User: The target is the ribosomal protein S18 acetylase RimI from Paenibacillus.

Target sequence: MELELRLFDGNDILQCVDTFINVFNQDPWNDEWSTDTAYRYLIDFTNTPGFTGVVAVDGEEMIGFIFGASKHWWSGKEFFINEMCVSVQKQKTGVGSALMRFLIEKLESDEISNVTLLTDRGIPAEVFYKKNGFTEIDRLVFLNKNLS

Starting antibody Fv, with heavy (HC) and light (LC) chains each numbered sequentially: VH: QVQLLESGGKLVKPGGSLRLSCAASGFTFRRNHMIWIRQAPGKGLEWISYISAFNGKTIYADSLMGRFTISRDNAKNSLYLQMNSLRTEDTAVYYCARRPVPGPYRRVYGNYLNHWGQGTLVTVSS VL: DIVMTQSPLSLPVTPGEPASISCRSSQSLLHSDLGNLLEWYLQKPGQSPQLLIYLASRRASGVPDRFSGSGSGTDFTLKISRVEAEDAGVYYCMQSLQSLRTFGGGTKVEIK

Here is the predicted structure of the unmutated complex.
């Protein structure tokens, strides 16, 4: 494996779309993304003020990415991770950890003070993030209102 | 309050046909995948059919041997199961269930069936 | 198809005593991102099934803490620490790893 980690740029978007669909349209996710719907979903992040993306490439093949955006706070800048995706063939090979480490180093160089995200309780993704230095903010709730 | 109400179960002779309905209320029907599950008398549960909320994609258990067709009418908040060439082994209580389509922050993937109807009994007997 | 095997088929229990139900799958249900895609359902007499446990160990809303799920990969267990009369019924495990869901054969818990 010839792993390259670098910042996302606009020419990467279609490969990110393909990687995303291949991960999430399969079992057990069974999403129903088309190229158009996945493109609109991912491109919206890239058009967000403060956007930063990182990608992992093996040779010419996109194998993972992280998308997020920073916001200004009175005490500094904070970054929120919106989406993380690692190709099925490369899961459990350390690509996820490498992507996260690369992102964190980039954010530290940009003087970002905090990184936050949302994930489900009690799943391997939660363990992955905690191994990468994340801790739970247990005073917050996530609330939903259905407007349908 | 989520409600699912199956109807149309009755006594049918082998070789016959029957259409089951499931009326839905208390949630946005068009944003939910829908599922039929059956239970023969004194037996366990069998997942039998699924229909996508988005593209109408359908999945059937092999045990149905192509004899059943799942469909939905979003305007009527209704799920249907058309059963043809009925056999005695199709005798069962038929339940409908729903799975919400996940959103970005609700990637709790709808893998569990937390809302079931009360069931409708289909009896296939000569 | 993933075959789900439950044991025992029938489990008579004295009120207040613990109960343990085993479920085995023909292939691993462990997903690298999501964990163990295994659910437990209870069907009380005369009722439709209700969800008890998802992701092998997470209690659904309103499920008492005397119910606990454990296990990983291919071997899973549902435990009831102190069985109550209302716990009588048939317990089913179900895999949710594949689009074609499959249930275990059920375990009938009877209160003696």

Model: All the structures and outcomes here come from computational predictions, and none has been checked by experiment.

User: What does the first swap, LC S99A in CDR-L3, do?

Model: It is predicted to strengthen binding and becomes the baseline. The starting design has no reliable placement on the target, whereas this one settles with the backbone of LC A99 hydrogen-bonded to target D27. Alanine may fit this loop better than serine, but with no earlier pose to compare, that is an inference.

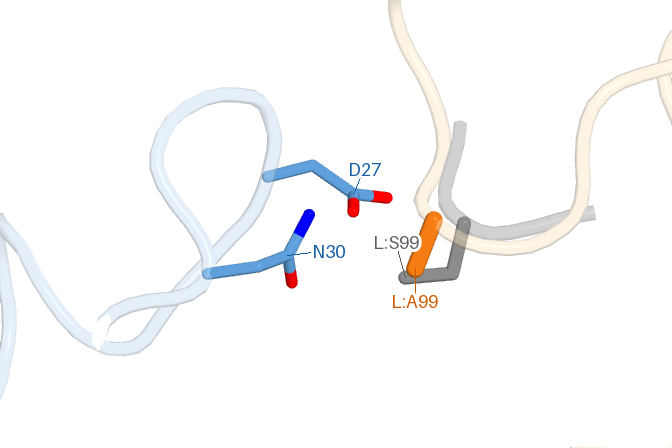
LC S99A near target D27 and N30, with the old side chain gray, the new one orange and target residues blue. These views use one predicted model apiece and draw its polar contacts as dashes; only those that persist from model to model count as bonds in the text.

User: What about LC L97P, in the same loop?

Model: The predicted effect is negative. LC L97 rests against target P28, and with proline the binding pose becomes uncertain. Proline restricts the backbone and lacks an amide hydrogen, so it may distort CDR-L3.

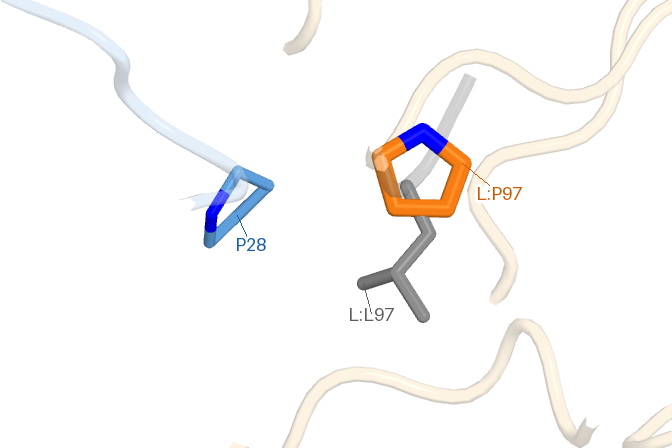
LC L97P beside target P28.

User: And HC R107L, in CDR-H3, together with LC L97I?

Model: That pair scores below the baseline. HC R107 lies against target F24 and W29 and forms salt bridges with D31 and E83, while LC L97 meets P28. The variant has no dependable pose. Leucine cannot pair with acidic side chains, a plausible cost, though either swap could be responsible.

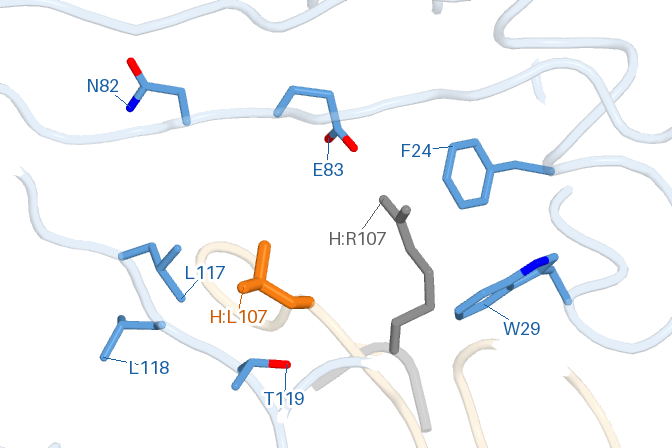
HC R107L laid onto the earlier pose, near target F24, W29 and E83.

User: How does HC S52R, in CDR-H2, fare with LC S96N?

Model: This round is predicted to weaken binding sharply. HC S52 hydrogen-bonds to target E32 and LC S96 only grazes P28, but after the swaps no clear pose emerges. Arginine might seem a natural partner for glutamate, yet it may be too bulky here. The asparagine's share is unknown.

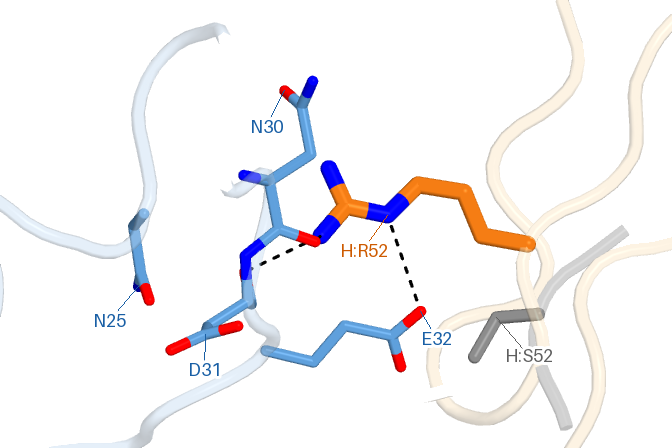
HC S52R near target N30, D31 and E32.

User: Suppose HC R107L is paired with LC L97N.

Model: The predicted effect is negative, and the placement is again unreliable. The swaps remove the charge that pairs with target D31 and E83 and put a polar amide where leucine meets P28. Either loss could matter.

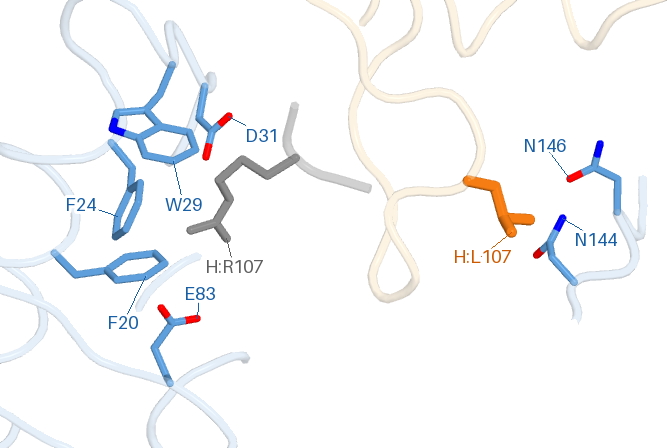
HC R107L overlaid on the earlier pose, near target W29, D31 and E83.

User: What happens with HC R107G plus LC L34I, in CDR-L1?

Model: It scores below the baseline, with no settled pose. Glycine removes the whole side chain that reaches target F24, W29, D31 and E83, while isoleucine reshapes the one lying against P28 and W29. This round cannot separate the two effects.

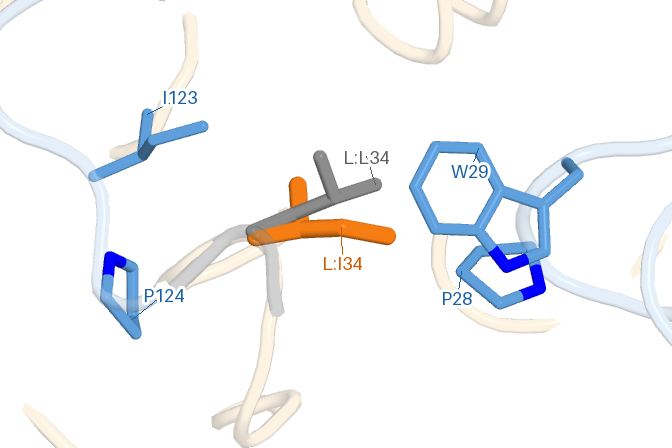
LC L34I near target P28 and W29.

User: And LC L34I alone?

Model: By itself it is predicted to weaken binding, and the pose is still uncertain. Isoleucine is as hydrophobic as leucine but branches closer to the backbone, so the fit against target P28 and W29 seems to depend on shape. The previous result therefore cannot be pinned on HC R107G.

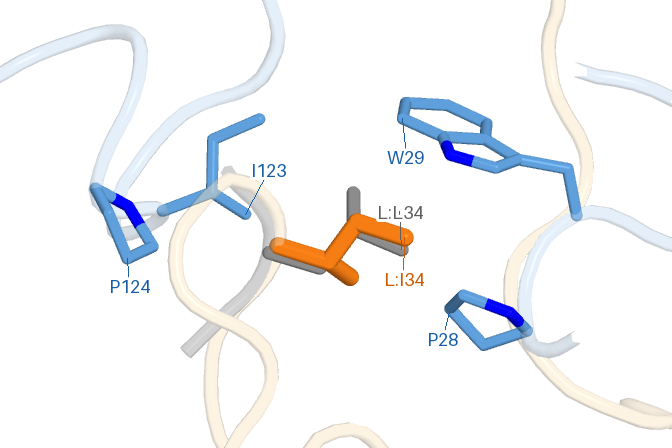
LC L34I beside target P28, W29, I123 and P124.

User: What does HC S52A do?

Model: The predicted effect is positive, so it joins LC S99A in the baseline. The serine's hydrogen bond to target E32 gives way to a packing contact, and the backbones of HC A53 and F54 now hydrogen-bond to E32. HC T28 also gains a hydrogen bond to target N146, although HC R107 stops packing against W29. A small side chain probably lets the glutamate nestle into the CDR-H2 backbone, which would also fit the result of the pair containing arginine.

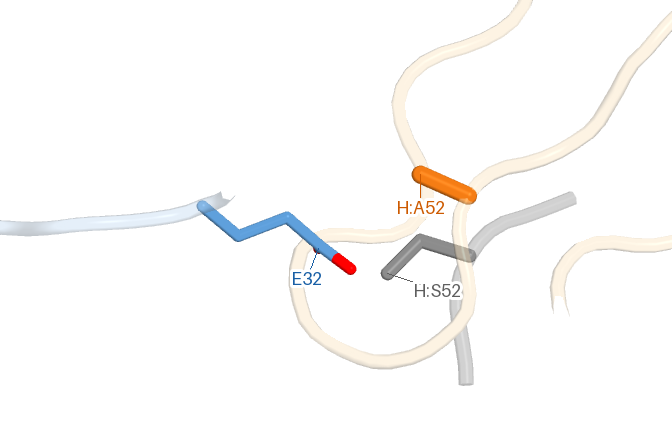
HC S52A next to target E32.

User: How about nearby HC F54I?

Model: It scores about level with the baseline and is not kept. Isoleucine preserves both the packing and the backbone hydrogen bond to target E32, suggesting the ring is dispensable. HC R30 loses a hydrogen bond to the backbone of target S148 at no evident cost.

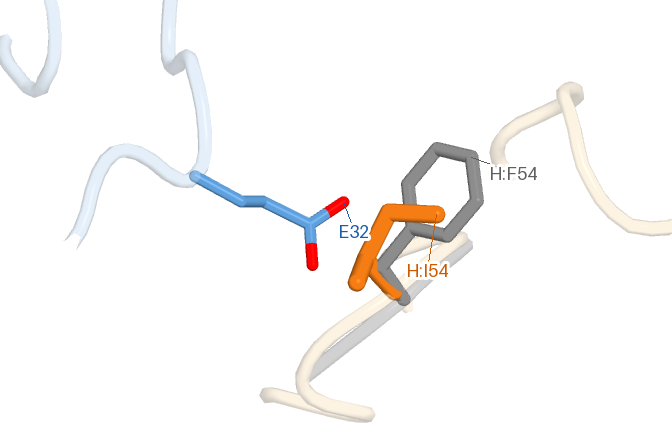
HC F54I beside target E32.

User: What about two swaps in CDR-H3, HC P104L and HC N111R?

Model: Together they are predicted to strengthen binding, and both enter the baseline. HC P104 only brushes target Y41, whereas leucine packs against that helix residue. HC N111 has no stable contact, but arginine lies against target P28 and hydrogen-bonds to its backbone. Greater reach may help at both sites, though neither swap can take sole credit. The gain comes despite lost contacts from HC T28 to target N146, HC R30 to S148, and LC Q98 to D27.

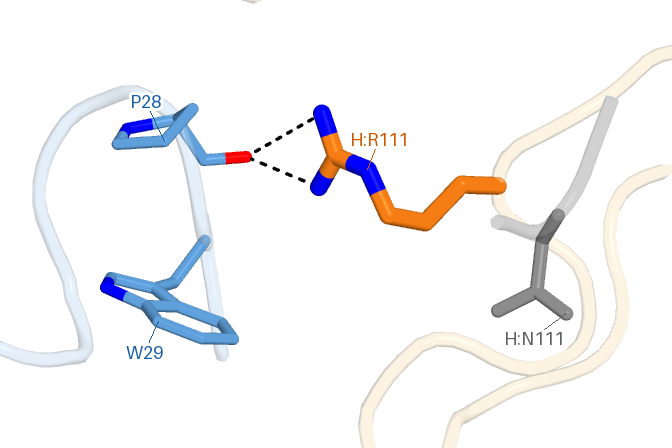
HC N111R near target P28 and W29.

User: Does HC F54I behave differently on this baseline?

Model: No, the predicted effect is again neutral, and phenylalanine stays. Both residues pack against target E32 and bond to it through the backbone, an interaction that needs no particular side chain.

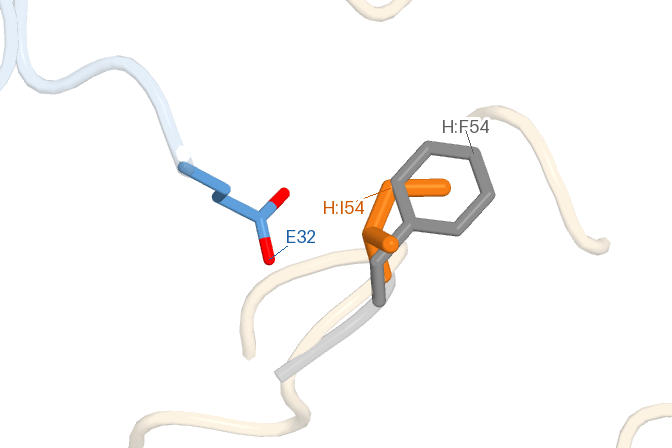
HC F54I with target E32.

User: What does HC V108G do in CDR-H3?

Model: It scores about the same as the baseline, so valine remains. Valine sits against target D120, while glycine hardly reaches it. That contact apparently contributes little, or added loop flexibility offsets its loss.

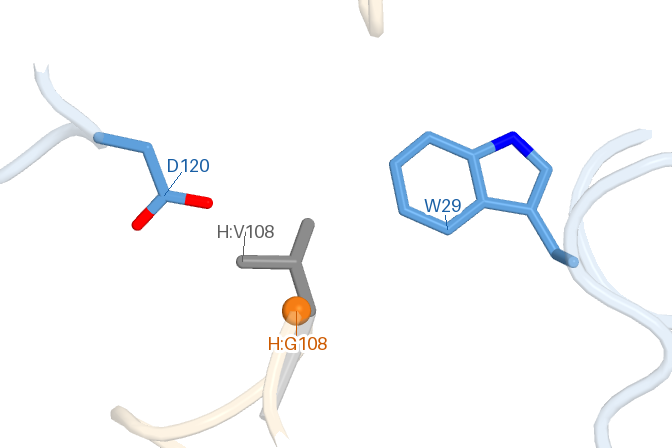
HC V108G near target W29 and D120.

User: And LC L97M?

Model: Predicted binding is essentially unchanged, and the swap is not adopted. By now LC L97 only skims target D27 and P28, and methionine does likewise. A flexible hydrophobic chain seems an adequate stand-in here.

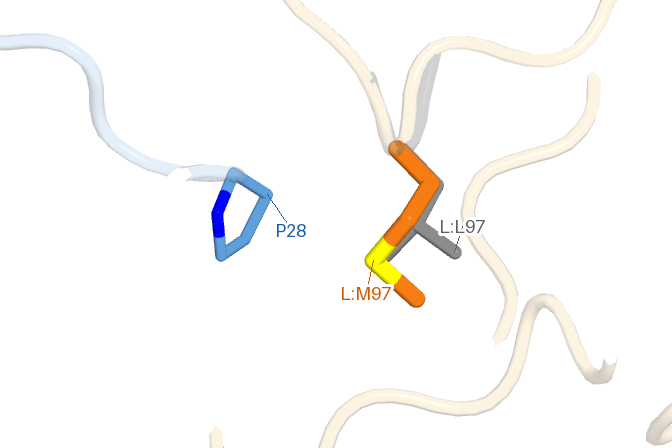
LC L97M beside target P28.

User: What about LC D33K, in CDR-L1, with LC L97I?

Model: The predicted effect is strongly negative. In the baseline, LC D33 makes a backbone-to-backbone hydrogen bond with target A125, and LC L97 lightly touches D27 and P28. The variant cannot be placed reliably. Reversing the charge may disturb CDR-L1 near the helix that holds A125, but isoleucine could also contribute, since it appears in an earlier pair that scores below its baseline.

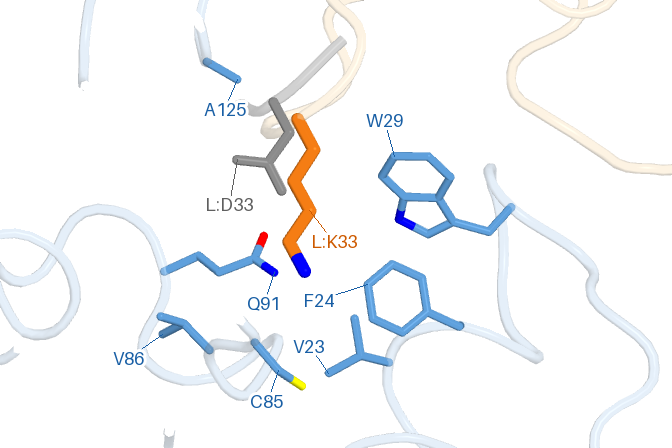
LC D33K laid onto the earlier pose, near target W29, Q91 and A125.

User: How does LC L34Y fare?

Model: It scores far below the baseline. Tyrosine still packs against target P28 and W29, but neighboring LC D33 loses its backbone hydrogen bond to A125. The larger ring may nudge CDR-L1 out of position. Taken with the isoleucine result, this suggests a site closely fitted to leucine.

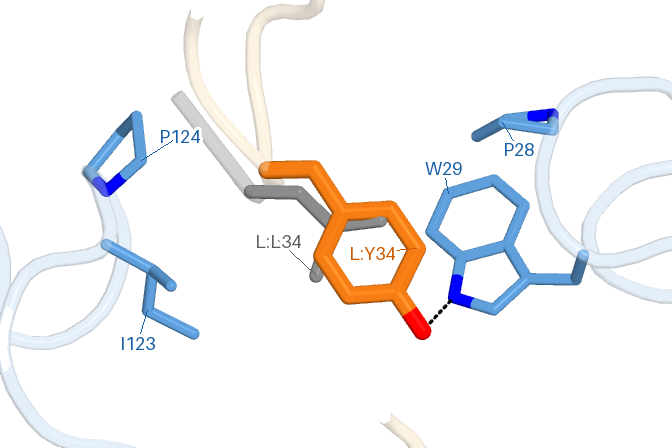
LC L34Y near target P28, W29 and P124.

User: What happens when HC V108L is combined with LC D33E?

Model: This pair is predicted to strengthen binding and is carried into the baseline. HC L108 packs against target D120, as valine does. LC E33 keeps the backbone bond to A125 and adds packing against W29 and A125, while LC Q98 regains its contact with D27. Glutamate's extra methylene may supply useful reach without changing the charge, but neither swap is tried alone.

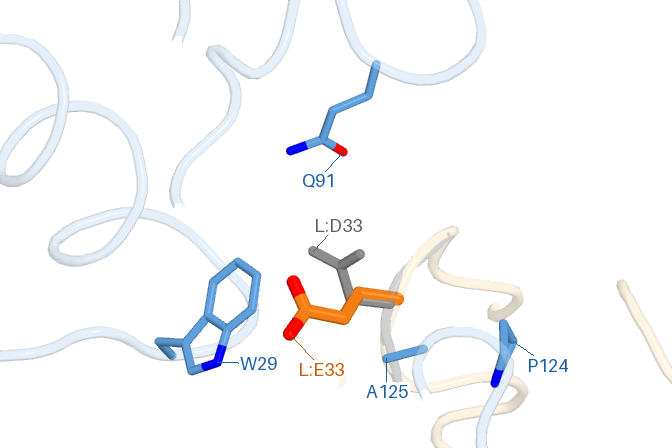
LC D33E near target W29, Q91 and A125.

User: And HC H33R, in CDR-H1?

Model: It scores above the baseline and is kept. Histidine packs against target E32, whereas arginine makes only glancing contact with W29, N30 and E32, and LC L34 loses its packing against P28. These contacts do not explain the gain. A positive charge near the acidic loop may help, though no salt bridge from it appears.

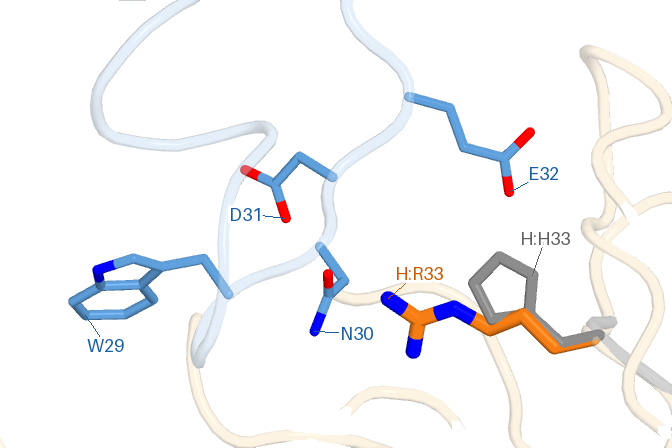
HC H33R near target W29, N30, D31 and E32.

User: Which design is best overall?

Model: This last baseline, which scores far above the start and has a confidently predicted interface. It carries HC H33R, S52A, P104L, V108L and N111R, plus LC D33E and S99A.

Final sequence: VH: QVQLLESGGKLVKPGGSLRLSCAASGFTFRRNRMIWIRQAPGKGLEWISYIAAFNGKTIYADSLMGRFTISRDNAKNSLYLQMNSLRTEDTAVYYCARRPVPGLYRRLYGRYLNHWGQGTLVTVSS VL: DIVMTQSPLSLPVTPGEPASISCRSSQSLLHSELGNLLEWYLQKPGQSPQLLIYLASRRASGVPDRFSGSGSGTDFTLKISRVEAEDAGVYYCMQSLQALRTFGGGTKVEIK

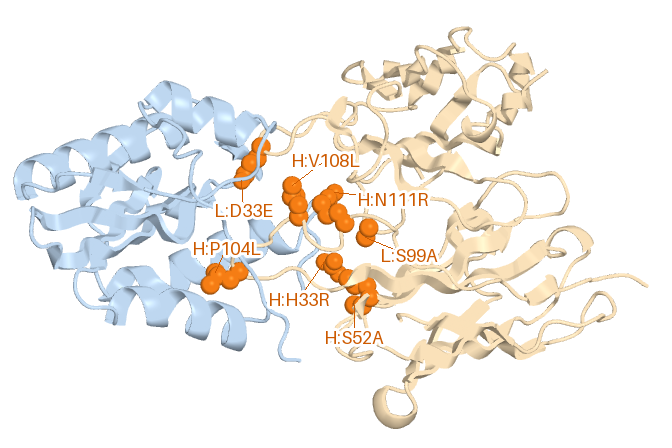
The whole final complex, with the target pale blue, the binder pale orange and side chains that differ from the start as orange spheres.

User: So what does this target want from a binder?

Model: The predictions favor a close grip on the target loop from D27 to E32. Target E32 is held by the backbones of HC A53, F54 and N55, with small alanine preferred over serine at HC 52. Target P28 meets LC H31, LC L37 and HC R111, while D27 meets LC Q98 and the backbone of LC A99. Against target W29, the predictions favor leucine at LC 34 and, as part of a pair, glutamate at LC 33, whose backbone bonds to A125. Arginine is favored at HC 33 for less clear reasons.

CDR-H3 extends the modelled interface. Hydrophobic HC L104 packs against target Y41, and HC R107 hydrogen-bonds to Y41 and forms a salt bridge with E83. That arginine looks worth keeping, as every variant without it scores lower, although each carries a second swap. HC Y105 against target L118 and F142 is untested by any swap. There is more freedom at HC 54, which accepts isoleucine, HC 108, which tolerates glycine, and LC 97, which accepts methionine.

The predictions argue against isoleucine or tyrosine at LC 34 and proline at LC 97. On the weaker evidence of paired swaps, they also disfavor arginine at HC 52, lysine at LC 33, asparagine at LC 96, and isoleucine or asparagine at LC 97.